# Editing an antibody Fv against a DUF2383 domain-containing protein

Our target was a DUF2383 domain-containing protein from unclassified Eubacteriales.

Target sequence: MVKKMIEMDENKNMYETLKFLLEDLTKQSNDIKNAYKHMYDNCKEYDKEIFQRMYTNGVKHYKMLKELLNTLYKMDYNDENETIKSYKKYDAEKCIMDTYDILDDYTKLYTNIEGKDIYKDMIFEIIQDLQKNISMLNLVYMGEE

Starting Fv, numbered sequentially along each chain: VH: EVQLLESGGGLVQPGGSLRLSCAASGFLFEYFNMSWVRQAPGKGLEWVSAIDSYGGNTYYADSVKGRFTISRDNSKNTLYLQMNSLRAEDTAVYYCAKVRTGFDYWGQGTLVTVSS VL: DIQMTQSPSSLSASVGDRVTITCRASQSFNSVVNWYQQKPGKAPKLLIYANRLLRSGVPSRFSGSGSGTDFTLTISSLQPEDFATYYCQQFNNSSPTTFGQGTKVEIK

The predicted pose of the binder on its target:
Amino acid sequence: MVKKMIEMDENKNMYETLKFLLEDLTKQSNDIKNAYKHMYDNCKEYDKEIFQRMYTNGVKHYKMLKELLNTLYKMDYNDENETIKSYKKYDAEKCIMDTYDILDDYTKLYTNIEGKDIYKDMIFEIIQDLQKNISMLNLVYMGEE
Amino acid sequence: EVQLLESGGGLVQPGGSLRLSCAASGFLFEYFNMSWVRQAPGKGLEWVSAIDSYGGNTYYADSVKGRFTISRDNSKNTLYLQMNSLRAEDTAVYYCAKVRTGFDYWGQGTLVTVSS
Amino acid sequence: DIQMTQSPSSLSASVGDRVTITCRASQSFNSVVNWYQQKPGKAPKLLIYANRLLRSGVPSRFSGSGSGTDFTLTISSLQPEDFATYYCQQFNNSSPTTFGQGTKVEIK
């Protein structure tokens, strides 16, 4: 009895941790997707393909996370009230740092999912896409010199 | 690098008013919720107010509700706290904080002293 | 409406000691607990968020855990730079938040 009660409390603690992290990542994935769109709209012609790919993948990642929130926590992420954001003085360096920050949070999600969960494979794919984004952003950054 | 710089503190008589400002740099200010937290001398942290970037929702601790007003100007990257009807118990260092996973970055604080 | 009560209010410890600080919520809630470190004359620093996740750059000797309405911060082997005051916080990004009253960790 006591052991079951302790296990229930530990599961609730992890449940709330994962829920919080997934909610935060869903918001961050929408924000970074929109940052990549801004970079596409304002970059040099020869960088357009890079940002188009990043934006396309960002749309996919955002959709995947919204579906995970609904599937795992029966939550509908509502972006209807989100304000249109300004990207004043936003360059490749800031975009690299923002991409690193979200990558770190996906890594925390990945490492905190226990057992064999099909969603680990989905998160790993996103992690790989973001690592590629950082590599491509470094190419853009070097070209801005 | 994220920087938050509070200003506007000082000495004020009970019943008076002050307006605090927090200048933000190093991040996309309008993407983040912002908060004010205060700490009376020798005491613990007390949350005061928060404002989000979505829908313009504001929140206040009961101790300041109706007397304090939080606002932000995203074009100036600045957070504000209008403090009216000040009382001796409002004496504290006031911090502004960038909010995401918690209060992730804090300013250095500005001292407000309410005394006769 | 949720009050966070820390215990102890202060403690003395030696370098190398294991330190445990407890934070108790007045009722069950559907948010998370964060932990902050504050040194005299400085702003607080976020150490742990979402009950147990270490912020980047925080040493692994810090850990967070919880059971029911009781949450703990543990320092596995206290270092000289860890003498500070620690605060827990009930946190939700979209609603009011509350801090515990603090726990001062002093050198013995």

Every structure here, and every verdict on whether binding rose, fell or held, was computed rather than measured.

## 1. Heavy-chain Y31F

We begin in CDR-H1, where heavy-chain Tyr31 lay against the target's Asp31, Lys85 and Tyr87. It hydrogen-bonded to Tyr87 and, through its backbone, to target Lys27. Following Y31F, the complex showed improved predicted binding, and this mutant became the parent sequence.

Phenylalanine kept the packing and the backbone bond, giving up only the bond to Tyr87. The ring was probably what mattered, and the hydroxyl may not have repaid the cost of leaving water.

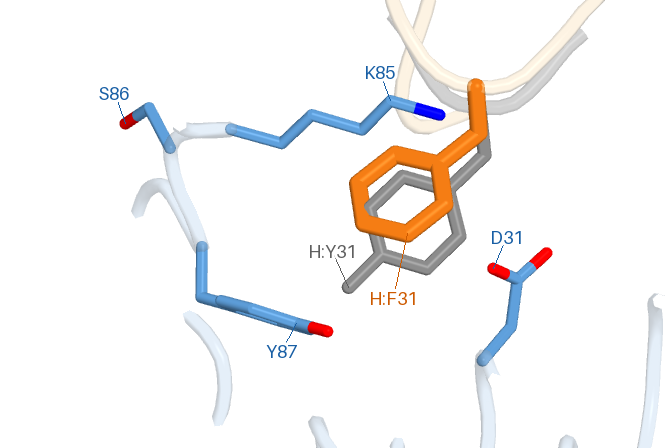
Heavy-chain Y31F beside Asp31, Lys85, Ser86 and Tyr87, with the old side chain gray, the new one orange and target residues blue. Only one of the repeated predictions is pictured each time, with dashes for its possible hydrogen bonds; the description keeps to bonds found in a majority of the models.

## 2. Light-chain R52F

Over in CDR-L2, light-chain Arg52 rested on the target's Met14 and Thr17. For R52F, the predicted direction of binding was upward, and the edit joined the parent sequence.

Phe52 covered both residues and target Asn13 too. The heavy chain also shifted its contacts, reaching target Ala35, Lys94 and Asp98 while letting go of Ser86. A plausible reading is that this largely uncharged patch was better off without a long, charged side chain.

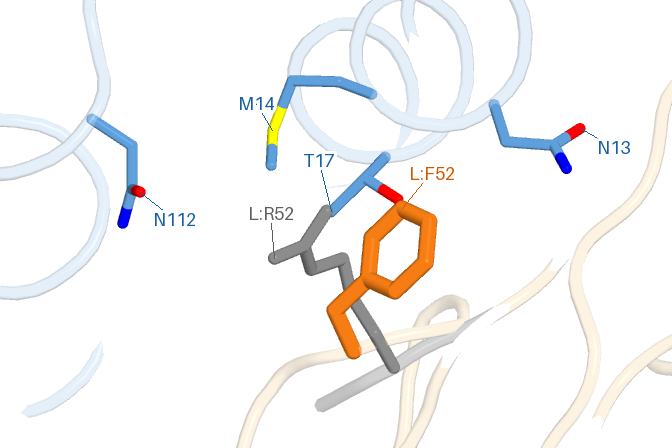
Light-chain R52F with target Asn13, Met14, Thr17 and Asn112.

## 3. Heavy-chain F27L + light-chain V32Y

Heavy-chain Phe27, in CDR-H1, only grazed the target's Lys94 and Asp98, while light-chain Val32, in CDR-L1, sat against target Phe20. Together, F27L + V32Y were a large loss for predicted binding, and neither was kept.

The mutant could not be placed reliably on the target. Tyrosine may have crowded Phe20, or leucine may have supported the heavy-chain loop poorly; we cannot separate the two.

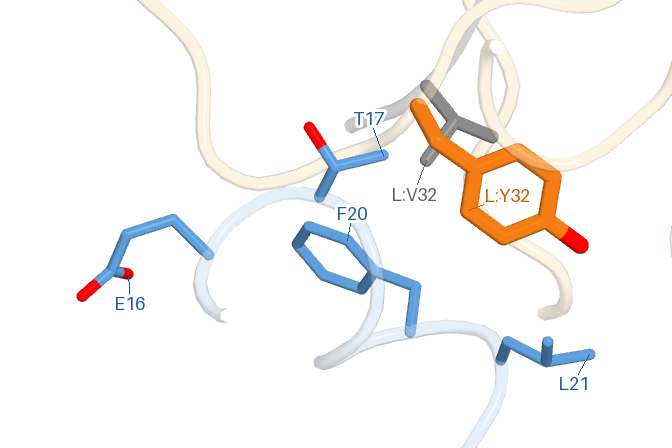
Light-chain V32Y with target Glu16, Thr17, Phe20 and Leu21.

## 4. Heavy-chain F27M + T101E

Here a different replacement for heavy-chain Phe27, with its faint contacts, accompanied an edit to CDR-H3, where Thr101 leaned on the target's Phe20. Think of F27M + T101E as a steep downgrade to predicted binding. The parent sequence stayed as it was.

Again no dependable complex emerged. Glutamate would bring a negative charge beside a greasy ring and near target Asp24, which looks unfavorable, but losing Phe27 could equally have been responsible.

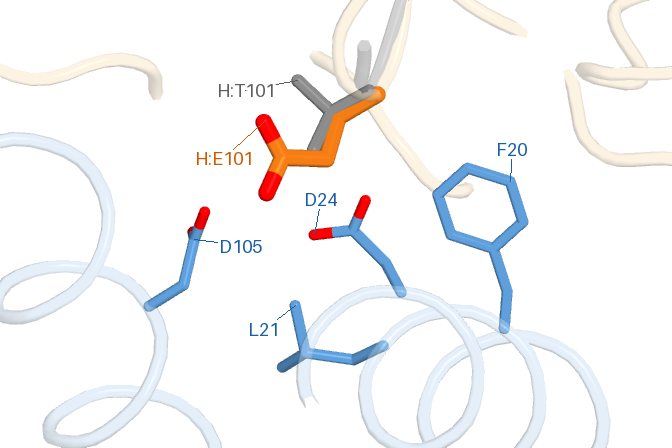
Heavy-chain T101E overlaid on the parent's pose, with target Phe20, Leu21, Asp24 and Asp105.

## 5. Heavy-chain L28T

Next door to Phe27, heavy-chain Leu28 touched the target's Lys94 and made a backbone hydrogen bond to target Asp98. Carrying L28T, the modelled complex appeared about as stable as the parent's, and the edit was not adopted.

Threonine kept the backbone bond, added another to Asp98 and packed against target Tyr90 instead. A polar contact seems to have compensated for the smaller hydrophobic surface.

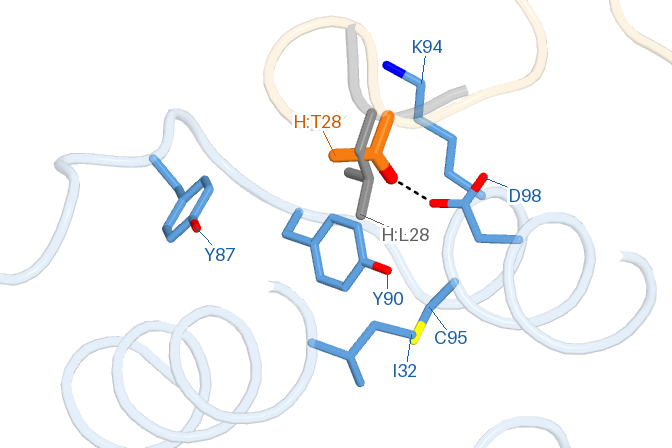
Heavy-chain L28T with target Ile32, Tyr87, Tyr90, Lys94, Cys95 and Asp98.

## 6. Heavy-chain E30Q + light-chain N51S

Heavy-chain Glu30, in CDR-H1, met a target loop through a salt bridge to Lys88, packing on Tyr87 and a backbone bond to Lys85. Light-chain Asn51, in CDR-L2, hydrogen-bonded to target Thr17 and the backbone of Asn13. Following E30Q + N51S, the complex showed impaired predicted binding, so both edits were dropped.

Gln30 merely brushed target Ser86 and Tyr87, and Ser51 scarcely reached Thr17. One edit removed a charge and the other shortened a polar side chain, and either could have contributed.

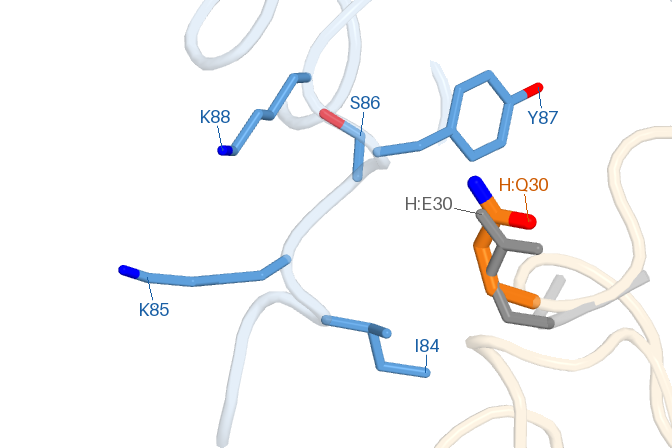
Heavy-chain E30Q with target Ile84, Lys85, Ser86, Tyr87 and Lys88.

## 7. Light-chain L53F

Further along CDR-L2, light-chain Leu53 nestled against the target's Thr17, Leu21 and Lys108. For L53F, predicted binding moved in neither direction to speak of, and leucine stayed.

The ring traded target Leu21 for Asn112, and neighboring light-chain Leu54 lost its backbone bond to Lys108. The extra bulk apparently rearranged contacts without adding anything overall.

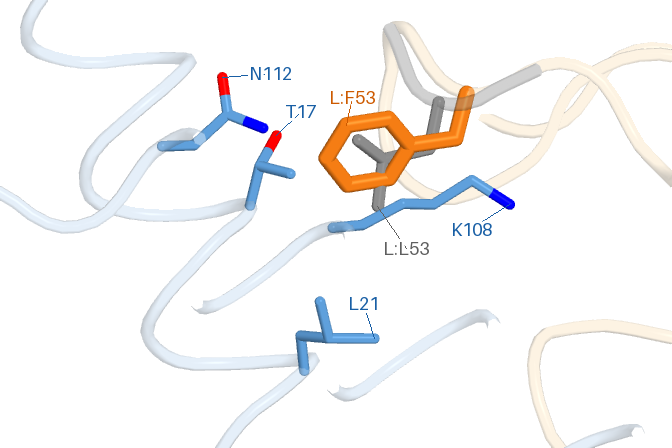
Light-chain L53F with target Thr17, Leu21, Lys108 and Asn112.

## 8. Light-chain F52S

Now we return to light-chain Phe52, which covered the target's Asn13, Met14 and Thr17. F52S was essentially neutral for predicted binding, and the parent sequence retained phenylalanine.

Serine hardly touched those residues, and light-chain Asn51 lost both its hydrogen bonds. So neither the ring nor those bonds appeared essential, which suggests that the earlier gain came mainly from removing arginine.

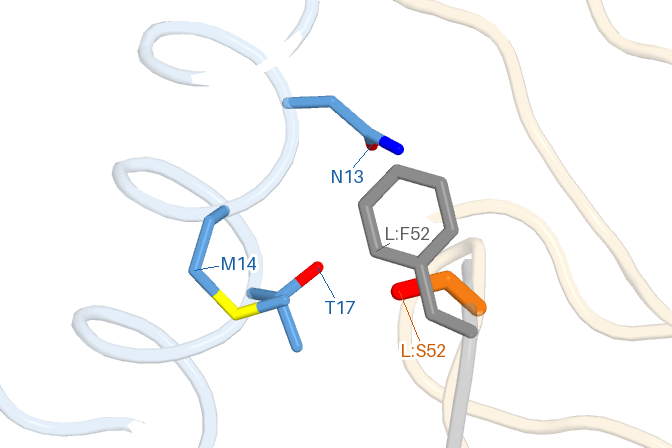
Light-chain F52S with target Asn13, Met14 and Thr17.

## 9. Heavy-chain R100Y

In CDR-H3, heavy-chain Arg100 formed salt bridges with the target's Asp24 and Asp105 and lay against target Gln28. Think of R100Y as a severe downgrade to predicted binding; it was discarded.

No trustworthy binding pose was found. Arginine spreads its positive charge over a group that can engage two carboxylates at once, and a neutral tyrosine presumably left both aspartates without a partner.

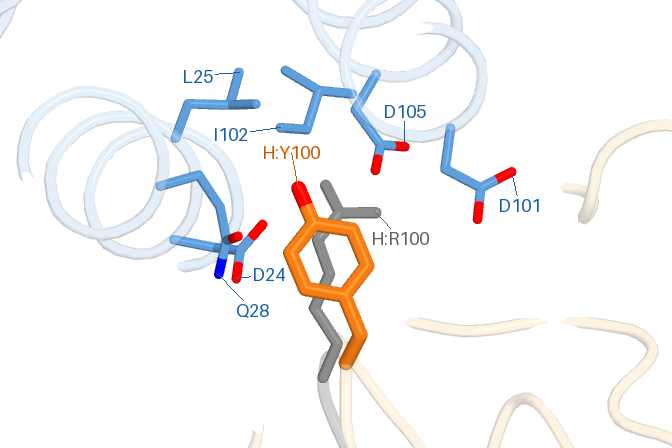
Heavy-chain R100Y overlaid on the parent's pose, with target Asp24, Leu25, Gln28, Asp101, Ile102 and Asp105.

## 10. Heavy-chain Y54L

Moving to CDR-H2, heavy-chain Tyr54 skimmed the target's Asn81, Thr83 and Lys85. With Y54L, the predicted complex appeared roughly as stable as before, and the parent sequence was left alone.

Leucine was just as loosely engaged, near target Ile84 and Lys85. Exchanging one marginal contact for another probably left little to gain or lose.

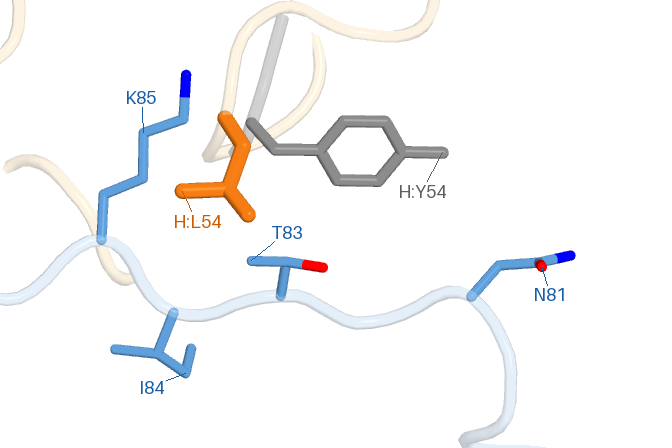
Heavy-chain Y54L with target Asn81, Thr83, Ile84 and Lys85.

## 11. Light-chain N51R

This time light-chain Asn51, the hydrogen-bond partner of target Asn13 and Thr17, was edited alone. Following N51R, the complex showed sharply impaired predicted binding, and asparagine remained.

The mutant had no convincing placement on the target. Since those hydrogen bonds had vanished harmlessly with F52S, the likelier problem was fitting a long, charged side chain against the target helix.

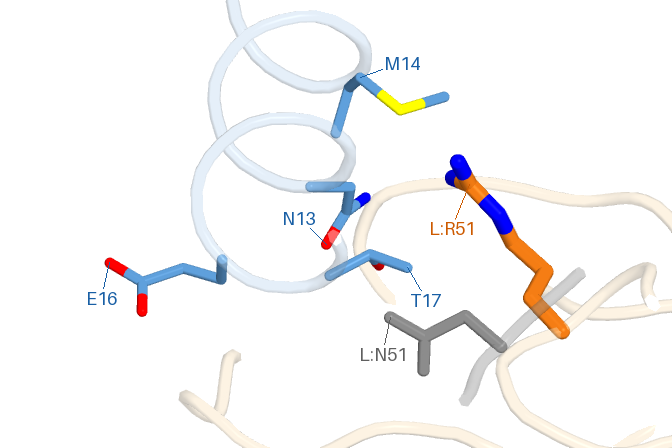
Light-chain N51R with target Asn13, Met14, Glu16 and Thr17.

## 12. Light-chain A50L

One position earlier, light-chain Ala50 touched the target's Phe20 and bonded through its backbone to target Thr17. For A50L, predicted binding stayed about level, and the edit was not carried forward.

Leucine preserved both contacts and reached target Leu21. But light-chain Leu53 lost Leu21, and heavy-chain Thr101 lost Phe20, so the larger side chain seems to have taken over surface that was already covered.

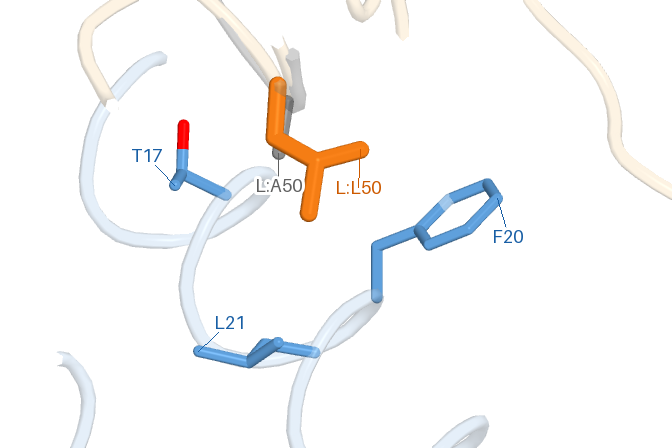
Light-chain A50L with target Thr17, Phe20 and Leu21.

## 13. Heavy-chain K98N

At the base of CDR-H3, heavy-chain Lys98 made only glancing contact with the target's Asp98 and Asp101. K98N was a loss for predicted binding, so lysine stayed.

Asparagine had no persistent target contact, and heavy-chain Leu28, Phe31 and Phe32 lost their packing on target Lys94, Ala35 and Asp98, respectively. Lysine may have attracted the acidic surface from a distance, or helped position CDR-H1.

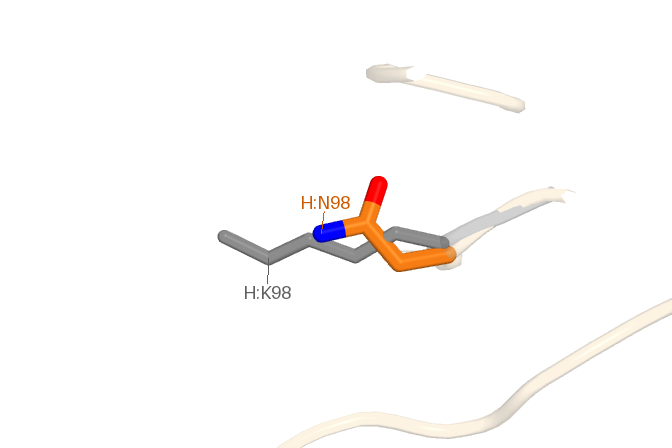
Heavy-chain K98N with the parent overlaid on the mutant's pose, and no target residue close enough to draw.

## 14. Heavy-chain R100V

We come back to heavy-chain Arg100 and its salt bridges to target Asp24 and Asp105. Think of R100V as a major downgrade to predicted binding, and another edit left behind.

As with tyrosine, the complex could not be modelled with confidence. A large aromatic and a small aliphatic residue had now fared alike, pointing to the missing positive charge as the common cause.

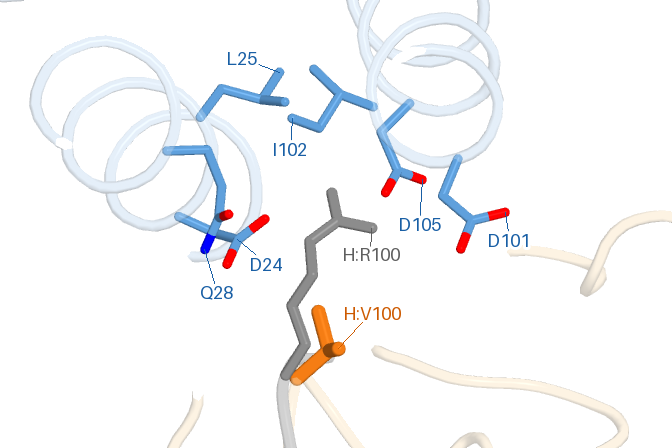
Heavy-chain R100V overlaid on the parent's pose, with target Asp24, Leu25, Gln28, Asp101, Ile102 and Asp105.

## 15. Heavy-chain Y54K + G55N

In CDR-H2, heavy-chain Tyr54 lightly touched target Asn81, Thr83 and Lys85, and Gly55 had no lasting contact. Carrying Y54K + G55N, the modelled complex appeared more stable than the parent's, and this mutant became the parent sequence.

Lys54 lay along target Lys27 and made a backbone hydrogen bond to Thr83, while Asn55 brushed target Asn81 and Thr83. Heavy-chain Arg100 also gained contact with target Ile102. The loop may have seated better, although we cannot credit either edit alone.

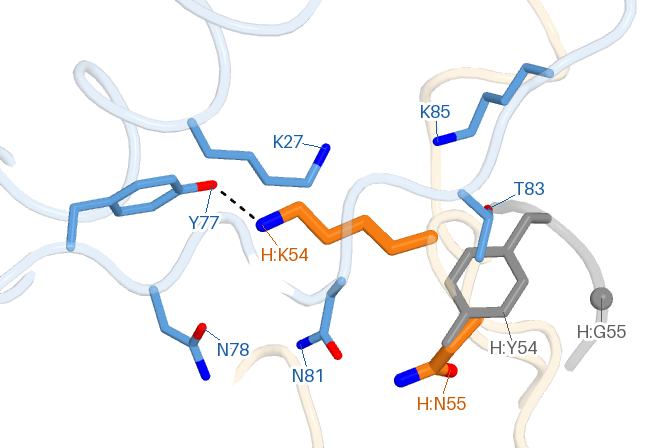
Heavy-chain Y54K + G55N with the parent overlaid on the mutant's pose, beside target Lys27, Tyr77, Asn78, Asn81, Thr83 and Lys85.

## 16. Heavy-chain F27S

Here heavy-chain Phe27, still at the fringe of target Lys94 and Asp98, was edited by itself. Following F27S, the complex showed greatly impaired predicted binding, and phenylalanine was retained.

Serine actually packed against Lys94, but heavy-chain Leu28 lost that residue and its backbone bond to Asp98, and heavy-chain Phe31 lost target Ala35. Phe27 probably braced CDR-H1 from within, which would also fit both earlier mutants that replaced it.

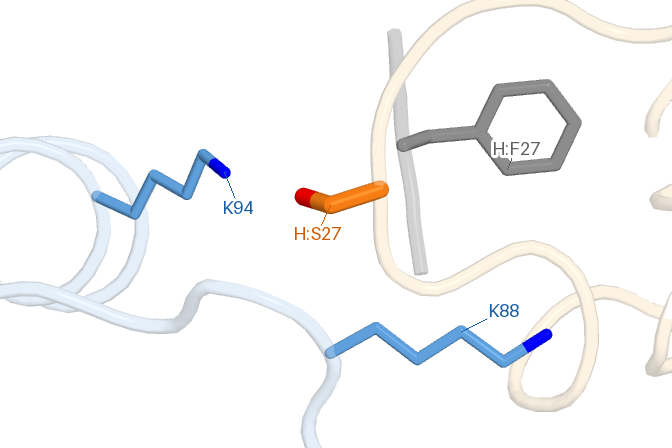
Heavy-chain F27S with the parent overlaid on the mutant's pose, beside target Lys88 and Lys94.

## 17. Heavy-chain N55D + light-chain F91P

Heavy-chain Asn55 sat lightly against the target's Asn81 and Thr83, and light-chain Phe91, in CDR-L3, pressed on target Phe20. For N55D + F91P, the predicted direction of binding was steeply downward, and neither edit was kept.

Asp55 lost steady contact, while Pro91 still touched Phe20. Heavy-chain Leu28 and Phe32 came away from target Asp98. Aspartate may have been repelled by target Glu82, or proline may have distorted CDR-L3, but the contacts do not settle it.

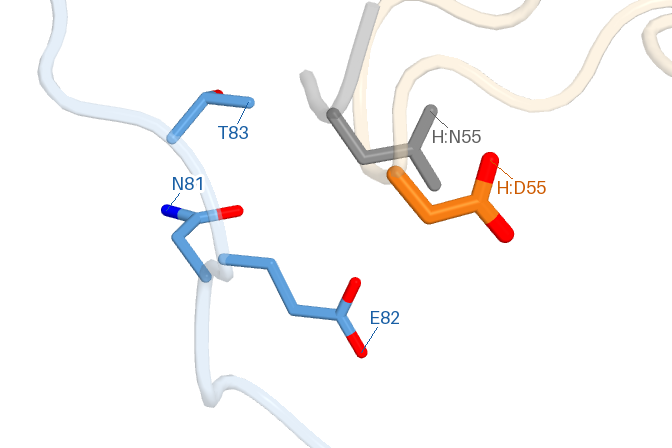
Heavy-chain N55D with target Asn81, Glu82 and Thr83.

## What this target wants from a binder

The best design was mutant 15, carrying heavy-chain Y31F + Y54K + G55N and light-chain R52F. Its interface was modelled confidently, and its predicted binding was far better than the starting Fv's.

Final sequence: VH: EVQLLESGGGLVQPGGSLRLSCAASGFLFEFFNMSWVRQAPGKGLEWVSAIDSKNGNTYYADSVKGRFTISRDNSKNTLYLQMNSLRAEDTAVYYCAKVRTGFDYWGQGTLVTVSS VL: DIQMTQSPSSLSASVGDRVTITCRASQSFNSVVNWYQQKPGKAPKLLIYANFLLRSGVPSRFSGSGSGTDFTLTISSLQPEDFATYYCQQFNNSSPTTFGQGTKVEIK

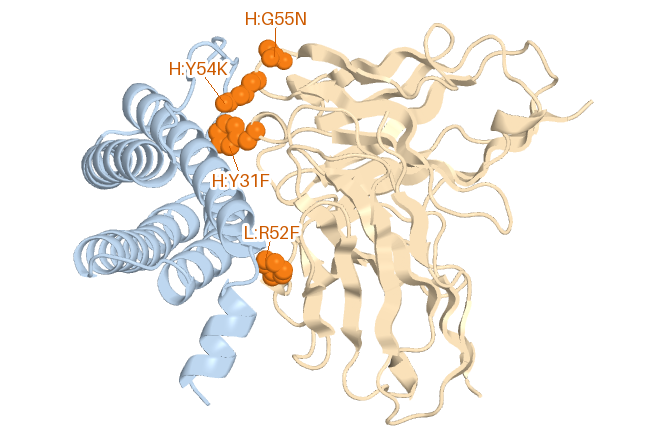
The whole final complex, with the target pale blue, the binder pale orange and side chains that differ from the start as orange spheres.

The predictions favored positive charge facing the target's acidic helices: above all heavy-chain Arg100 between Asp24 and Asp105, supported by heavy-chain Lys98, which paired with target Asp101 in the final model. They favored phenylalanine at heavy-chain 27, apparently as a brace, and at heavy-chain 31, against target Asp31, Ile32, Ala35 and Tyr87. In CDR-H2, they preferred Lys54 and Asn55 as a pair.

Target Phe20 was surrounded by uncharged side chains: heavy-chain Thr101 and light-chain Val32, Ala50, Phe91 and Asn93. Extra hydrophobic bulk at light-chain 50 or 53 brought no predicted benefit, while heavy-chain 28 and light-chain 52 accepted small polar residues.

What the predictions argued against was arginine at light-chain 51 or 52, removing the charge at heavy-chain 98 or 100, and replacing heavy-chain Phe27, however little of the target it seemed to touch.